Biochemist: A methionine on a helix of the target meets several side chains of our 93-residue minibinder. The target is Complex I intermediate-associated protein 30 (CIA30) from Flavobacteriaceae, possibly just one domain of it.

Target sequence: MKTIIDFTSSTDSKEWHTITDAVMGGVSKSNFEVTINNLAIFNGHVSLDNNGGFAMVKHSTSLHCKNYTTICITLKGDGKAYQFRIKENSETKHWFIAPFSTNGEWQTIEIKLSNMYAMFRGNKVDIPNFSAENINEIAFLIGNKTAEDFKLELKSIALK

Starting binder: GEEKIANEIVEEVVKKMGDNLRISFKTFSKEGKRYIFTVALLVKEEDDEVDKLVEELGRKLLKEIKNLKLTVYVFLADPEDRADFVEYEFENN

Backbone model:
Amino acid sequence: MKTIIDFTSSTDSKEWHTITDAVMGGVSKSNFEVTINNLAIFNGHVSLDNNGGFAMVKHSTSLHCKNYTTICITLKGDGKAYQFRIKENSETKHWFIAPFSTNGEWQTIEIKLSNMYAMFRGNKVDIPNFSAENINEIAFLIGNKTAEDFKLELKSIALK
Amino acid sequence: GEEKIANEIVEEVVKKMGDNLRISFKTFSKEGKRYIFTVALLVKEEDDEVDKLVEELGRKLLKEIKNLKLTVYVFLADPEDRADFVEYEFENN
């Protein structure tokens, strides 16, 4: 198992970029910060107003995943569902997606890279699941078609 | 200035898709010497020409406006599909 993100370095929270439906005129709000306890907190409020309904945080990175099959994320959610998303490079238009549930407790979720499916503008595209050797962008998204407060705490992201 | 030019180019290019594509939202700002332009486009029905149009938009804006960061978000008009937007980024010096 190789830890790739553990929030112990002096990582600036500004290198994680939040996106909400505000980009389309929505009013959802989102925050991302790394605490002194080496935890990242992705939190906010999803609103359905103005045809909105999502919040997302993304991070540009350079991960070599050739010899690994699984992403392991140690997190604590709030009982709500989220998506983990990846791209092999920033020029790729589609995300590869893995939905996951949370239970209010610290847990390590395991996401097989080969199970991550492609999505493009609301459609599951007819291309193979993720099989690239590199990951250059990662993201977490909440969009459960309901207005809700949310909080997702992240401790580490690793490859195995 | 640059905002007027940017808005004119967006309107010109988007019009080529008729009723299938409309501008949902846009913002234009300046941070230091850098211009930040964000455009949200709503697509009525998926069409392969949308990608070509977004690339044309990027090319034209980067040609006419220096020190620009352009982000284009493309959404389907169905609200249930909004989380599956596509993001295009274009940037020059």

Structural biologist: That is target Met24. Every structure here is predicted, and every effect comes from comparing computed interfaces, with nothing measured.

Biochemist: The first trial is A83W. Binder Ala83, in a loop, touches target Leu141 and hydrogen-bonds through its backbone to Arg85. What happens to binding?

Structural biologist: It is predicted to go up, so this becomes the running best. The tryptophan lies against target Met24, Gly52, Gly53, Phe54 and Gly143, and hydrogen-bonds to the Gly53 backbone. Glycines leave room for a broad ring, which may help in this version of the binder.

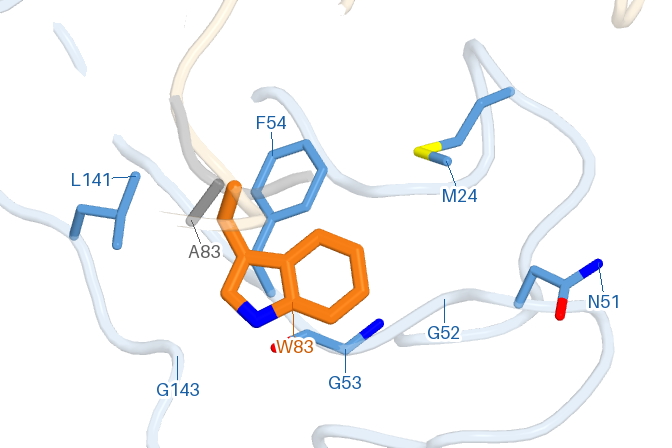
A83W near target Met24, Gly53, Phe54 and Gly143, with the old side chain gray, the new one orange and target residues blue. In every panel, a dashed line is a polar contact in that particular model; only those that persist from model to model count as bonds in the text.

Biochemist: What would you expect from I23K, where the binder's first strand makes no lasting target contact?

Structural biologist: Expect stronger binding, probably, and it is carried forward. The lysine makes no steady contact either, but the binder shifts. Its Thr38 and Leu42 reach target Val23 and Met24 respectively, and its Asp51 trades a salt bridge with target Arg121 for one with Lys93. The benefit seems indirect.

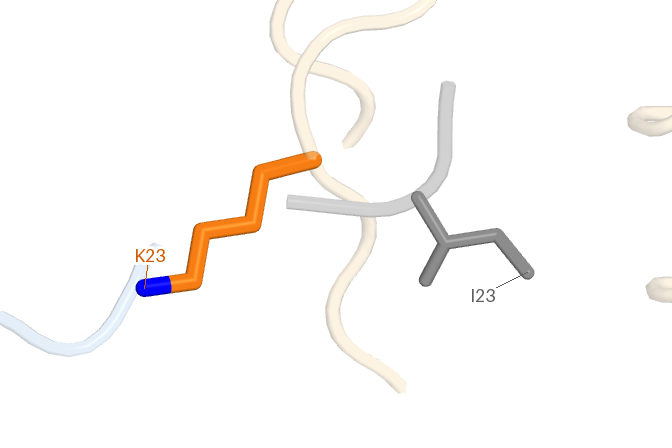
I23K, with no target residue near enough to be drawn.

Biochemist: On the binder's strands, Phe25 touches target Met24 and Gly25, while Phe75 touches target Val23, Met24 and Phe54. Does F25L with F75R favour binding or disfavour it?

Structural biologist: Disfavours it, by prediction, so both phenylalanines stay. The pose shifts, and both new side chains keep target Met24 but lose those other partners, though the arginine hydrogen-bonds to the target's Asn51 backbone. This greasy patch may prefer aromatic rings, but neither substitution is isolated.

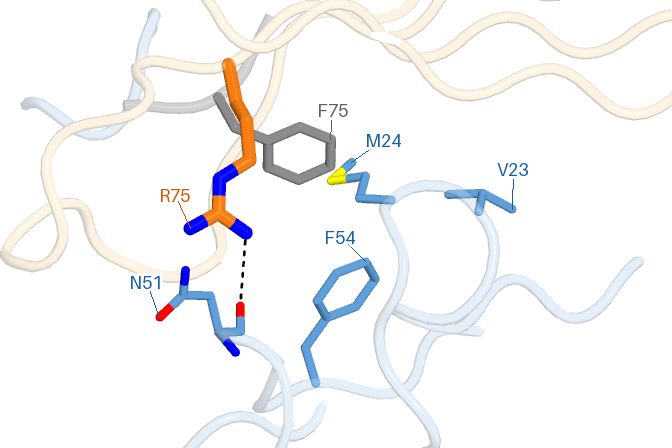
F75R beside target Val23, Met24, Asn51 and Phe54.

Biochemist: Take E45D with E89Y. Binder Glu45, in a loop, has no steady partner, and Glu89, on the fourth strand, forms a salt bridge with target Lys58 near Glu137. What happens to binding?

Structural biologist: It is predicted to fall sharply, and the pair is dropped. The variant cannot be placed reliably on the target, so there are no new contacts to explain why.

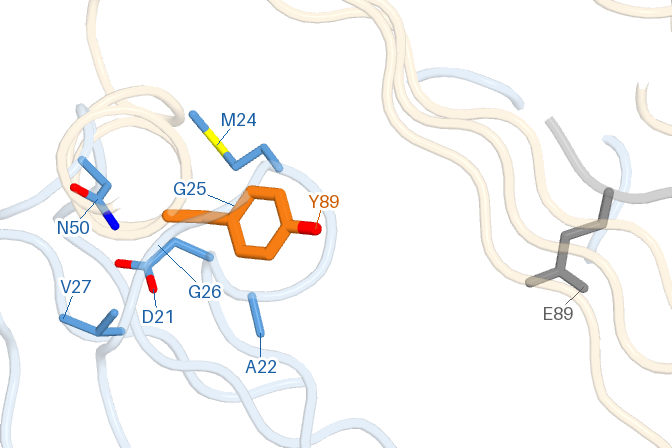
E89Y, with the variant laid onto the earlier design's pose, near target Asp21, Met24, Val27 and Asn50.

Biochemist: Binder Leu76, on the third strand, rests against target Phe120 and Arg121. What would you expect from L76Y?

Structural biologist: Expect weaker binding, so leucine stays. The tyrosine only grazes target Arg121 and loses Phe120. Its longer, rigid ring probably fits this spot less well.

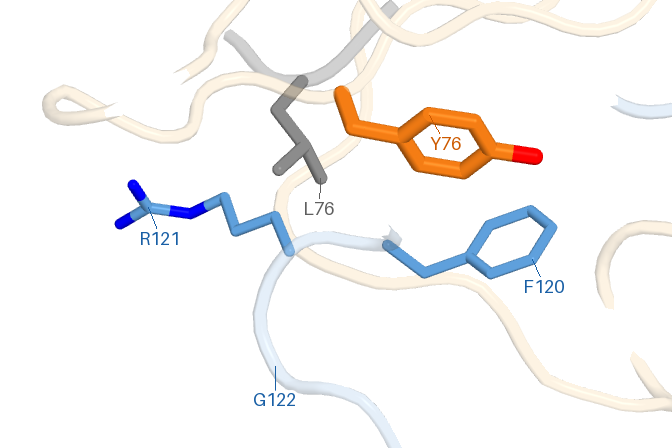
L76Y beside target Phe120, Arg121 and Gly122.

Biochemist: Binder Trp83 now touches target Gly53, Phe54 and Gly143, with a backbone bond to Arg85, and binder Glu89 still pairs with target Lys58. Does W83A with E89L favour binding or disfavour it?

Structural biologist: The prediction strongly disfavours it, and the running best stands. No dependable arrangement emerges, and this trial alone cannot divide the blame.

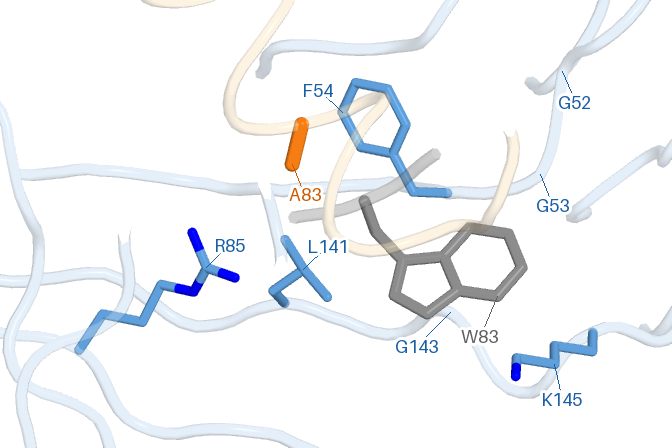
W83A among target Gly53, Phe54, Arg85, Leu141 and Gly143.

Biochemist: Binder Glu87, on the fourth strand, forms salt bridges with target Lys58 and Lys87 and a backbone hydrogen bond with Lys93. What happens with E87W?

Structural biologist: Predicted binding drops steeply, so glutamate stays. The tryptophan lies against target Ile19, Met56, Lys58 and Trp95, but those polar links are gone. Added nonpolar contact apparently cannot replace charge pairing and backbone bonding here.

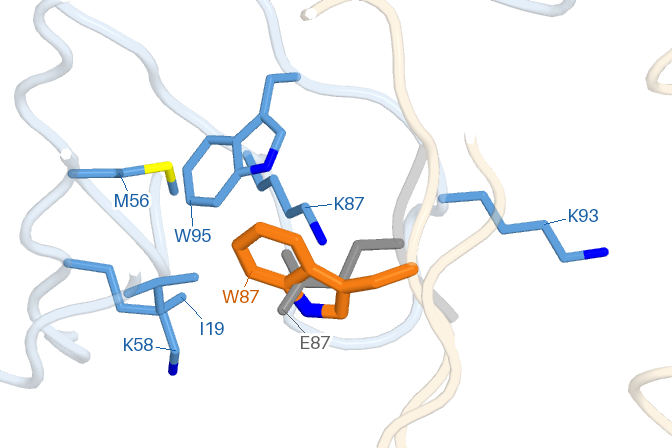
E87W among target Ile19, Met56, Lys58, Lys87, Lys93 and Trp95.

Biochemist: What would you expect from Y73V with F75I? Both third-strand rings touch target Val23, and binder Phe75 also reaches target Met24 and Phe54.

Structural biologist: Expect much weaker binding, and neither is kept. The valine hardly reaches target Val23, and the isoleucine retains only Met24. Both are hydrophobic, so size and shape probably matter too, though their separate effects are unknown.

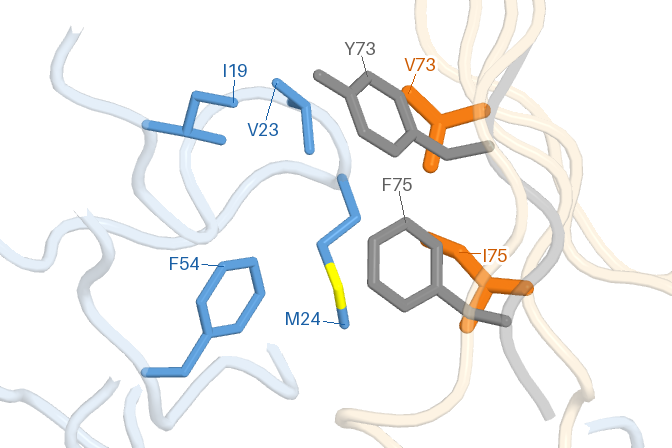
F75I and Y73V beside target Ile19, Val23, Met24 and Phe54.

Biochemist: Binder Ser24, on the first strand, has no steady partner, and Trp83 still covers the target's glycine-rich patch around Phe54. Does S24T with W83A favour binding or disfavour it?

Structural biologist: Favours it, as modelled, giving a new running best. The threonine makes no lasting contact, while the alanine touches target Leu141 and keeps the backbone bond to Arg85. These contacts don't explain the gain. Still, tryptophan is evidently dispensable here, which casts suspicion on E89L in the earlier pairing.

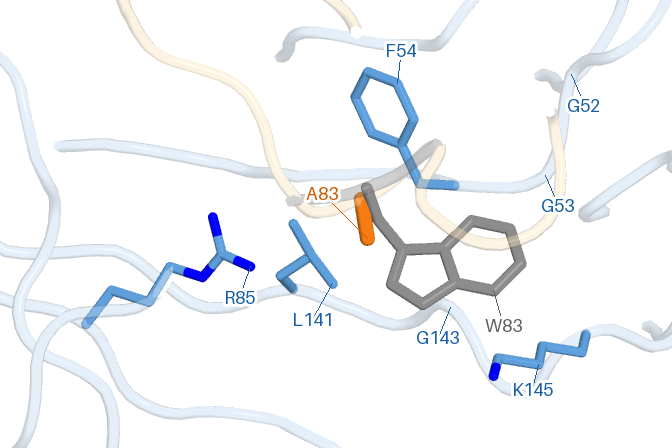
W83A with target Gly53, Phe54, Arg85, Leu141 and Gly143.

Biochemist: Binder Phe85, in the same loop as Ala83, leans on target Phe54. What happens with F85Y?

Structural biologist: Predicted binding stays put, and the substitution is left behind. The tyrosine meets target Met56 and Trp95 instead, hydrogen-bonding to the latter. That bond may only repay the cost of taking a hydroxyl out of water.

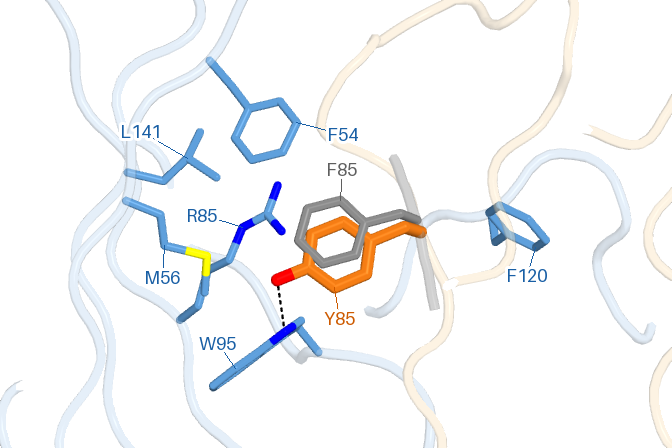
F85Y near target Phe54, Met56 and Trp95.

Biochemist: And what would you expect from F85Y together with E80Y? Binder Glu80, also in that loop, lies against target Lys145 and forms a salt bridge with it.

Structural biologist: Expect roughly unchanged binding, so neither is adopted. Binder Tyr80 holds target Lys145 through a backbone hydrogen bond, while binder Tyr85 touches target Phe54 and bonds to Trp95. Since F85Y alone is neutral, the salt bridge seems to matter little.

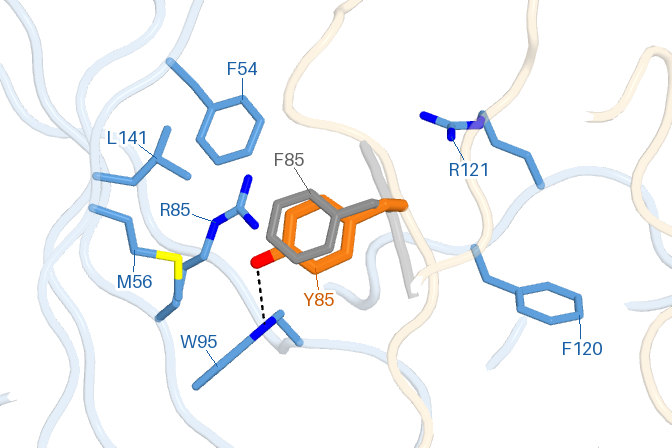
F85Y among target Phe54, Met56, Trp95 and Phe120.

Biochemist: Binder Ser29, on the first strand, has no regular contact, and Thr38, on the second, touches target Val23. Does S29K with T38W favour binding or disfavour it?

Structural biologist: The prediction favours it, and both join the running best. The tryptophan rests on target Val23, the lysine finds no steady partner, and binder Tyr88 gains a hydrogen bond to target Lys93. Fuller cover of the valine is a plausible reason, but either substitution could be responsible.

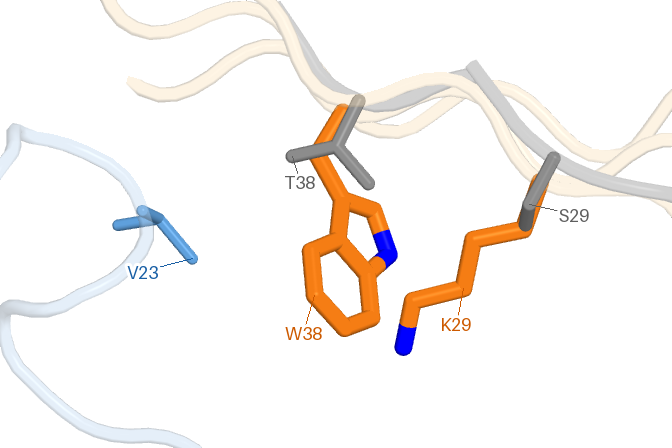
T38W and S29K with target Val23.

Biochemist: Binder Glu89 pairs with target Lys58, touches Ser90 and sits near the like-charged Glu137. What happens with E89K?

Structural biologist: Computed binding holds about level, and glutamate remains. The lysine forms a salt bridge with target Glu137 but approaches Lys58 and Lys87, so either charge meets both attraction and repulsion. Losing the original bridge therefore seems insufficient to explain the tyrosine and leucine variants. This position may simply prefer a flexible, charged side chain.

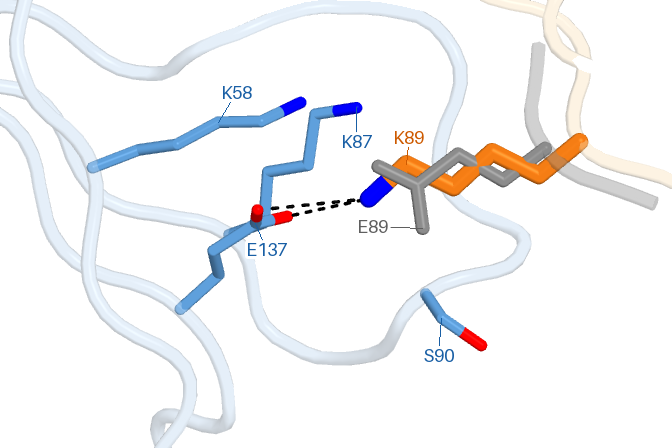
E89K among target Lys58, Lys87, Ser90 and Glu137.

Biochemist: What would you expect from D51E with R82P? Binder Asp51, on the second helix, pairs with target Lys93. The binder's loop residue Arg82 touches target Met24 and Gly52 and hydrogen-bonds to Asn51.

Structural biologist: Expect weaker binding, likely, so the pair is discarded. The glutamate preserves the salt bridge, while the proline touches target Met24 and Gly52 through Phe54 but loses the bonds to Asn51. Proline cannot donate hydrogen bonds and constrains the loop, which could explain the decline, though D51E may contribute.

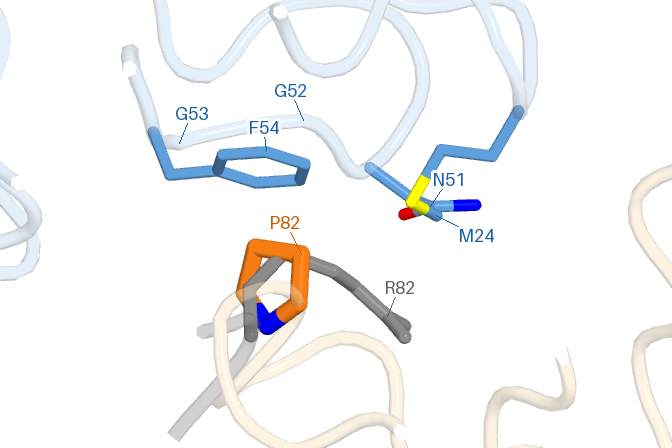
R82P beside target Met24, Asn51, Gly52, Gly53 and Phe54.

Biochemist: Binder Val74, on the third strand, just brushes target Phe120. Binder Tyr88, on the fourth, lies along target Lys93 and hydrogen-bonds to it. Does V74D with Y88D favour binding or disfavour it?

Structural biologist: Heavily disfavours it, by prediction, and neither is retained. The binder's placement becomes uncertain, leaving no contacts to interpret. Aspartate generally suits strands poorly, so the binder's own sheet might suffer.

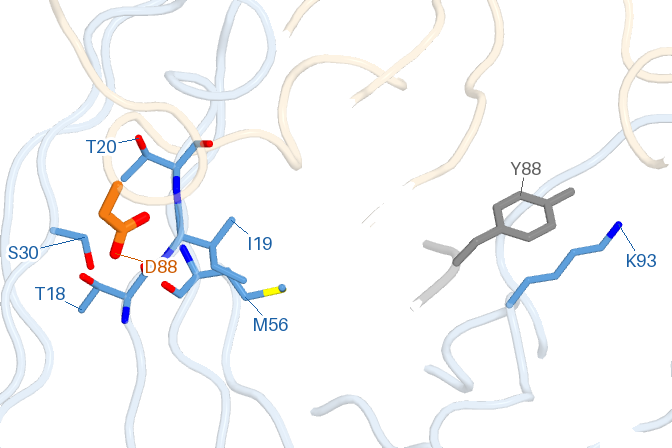
Y88D, with the variant laid onto the earlier design's pose, near target Ile19, Met56 and Lys93.

Biochemist: Binder Glu80 now holds target Lys145 only through a backbone hydrogen bond. What happens with E80Q?

Structural biologist: Binding is predicted to stay about the same, and the running best is unchanged. Glutamine keeps that bond, as tyrosine does, suggesting that the side chain matters little.

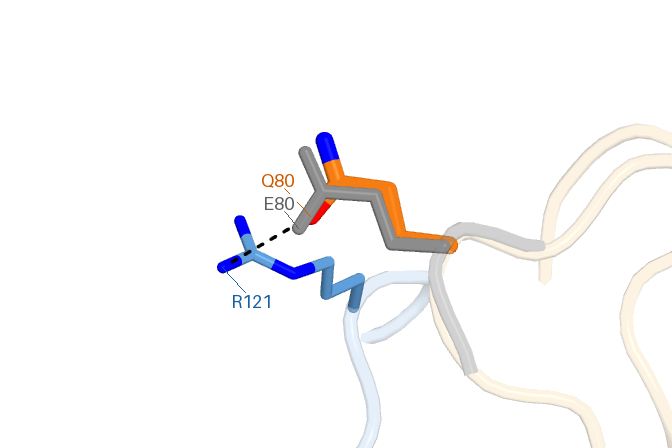
E80Q with target Arg121.

Biochemist: What would you expect from R82P with E87K? Binder Arg82 bonds to target Asn51, and binder Glu87 pairs with target Lys58 and Lys87.

Structural biologist: Expect far weaker binding, so both are rejected. No trustworthy pose is found. A lysine facing the target's lysines could be repelled, and E87W also points to a need for glutamate, but the proline may share the blame.

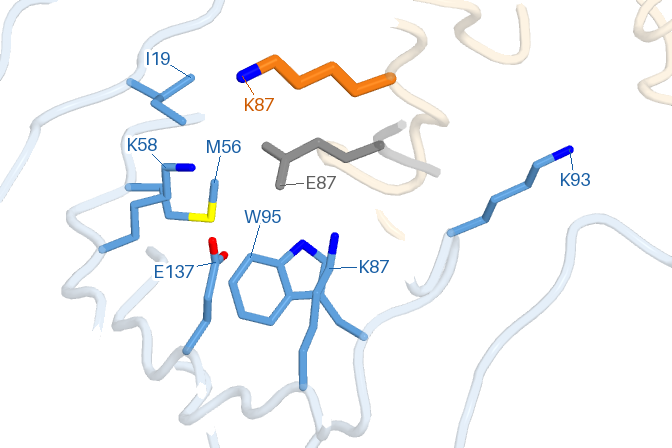
E87K near target Lys58, Lys87, Lys93 and Glu137.

Biochemist: Which design comes out best overall?

Structural biologist: The one carrying I23K, S24T, S29K and T38W, with position 83 back to alanine. Its interface is confidently modelled, and its predicted binding is far better than the starting binder's.

Final binder: GEEKIANEIVEEVVKKMGDNLRKTFKTFKKEGKRYIFWVALLVKEEDDEVDKLVEELGRKLLKEIKNLKLTVYVFLADPEDRADFVEYEFENN

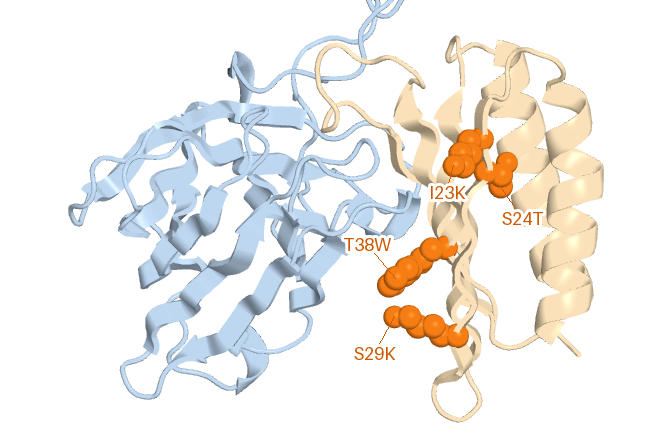
The whole final complex, with the target pale blue, the binder pale orange and side chains that differ from the start as orange spheres.

Biochemist: So what does this target want from a binder?

Structural biologist: The predictions favour aromatic cover over target Val23, Met24 and Phe54, supplied by binder Phe25, Trp38, Tyr73 and Phe75, although that evidence comes from paired substitutions. Single substitutions support binder Glu87 against target Lys58 and Lys87, and binder Leu76 against target Phe120. Less directly, the predictions favour keeping the hydrogen bonds from binder Arg82 to target Asn51 and from binder Tyr88 to target Lys93.

On the binder, position 80 is tolerant, 83 can hold alanine or tryptophan depending on context, 85 takes phenylalanine or tyrosine, and 89 accepts either charge. Positions without steady contact, such as 23, can matter too. The predictions argue against replacing Glu87 or putting tyrosine at 76 and, with less certainty about the individual cause, against shrinking the aromatic cluster, proline at 82, tyrosine or leucine at 89, and aspartates at 74 and 88.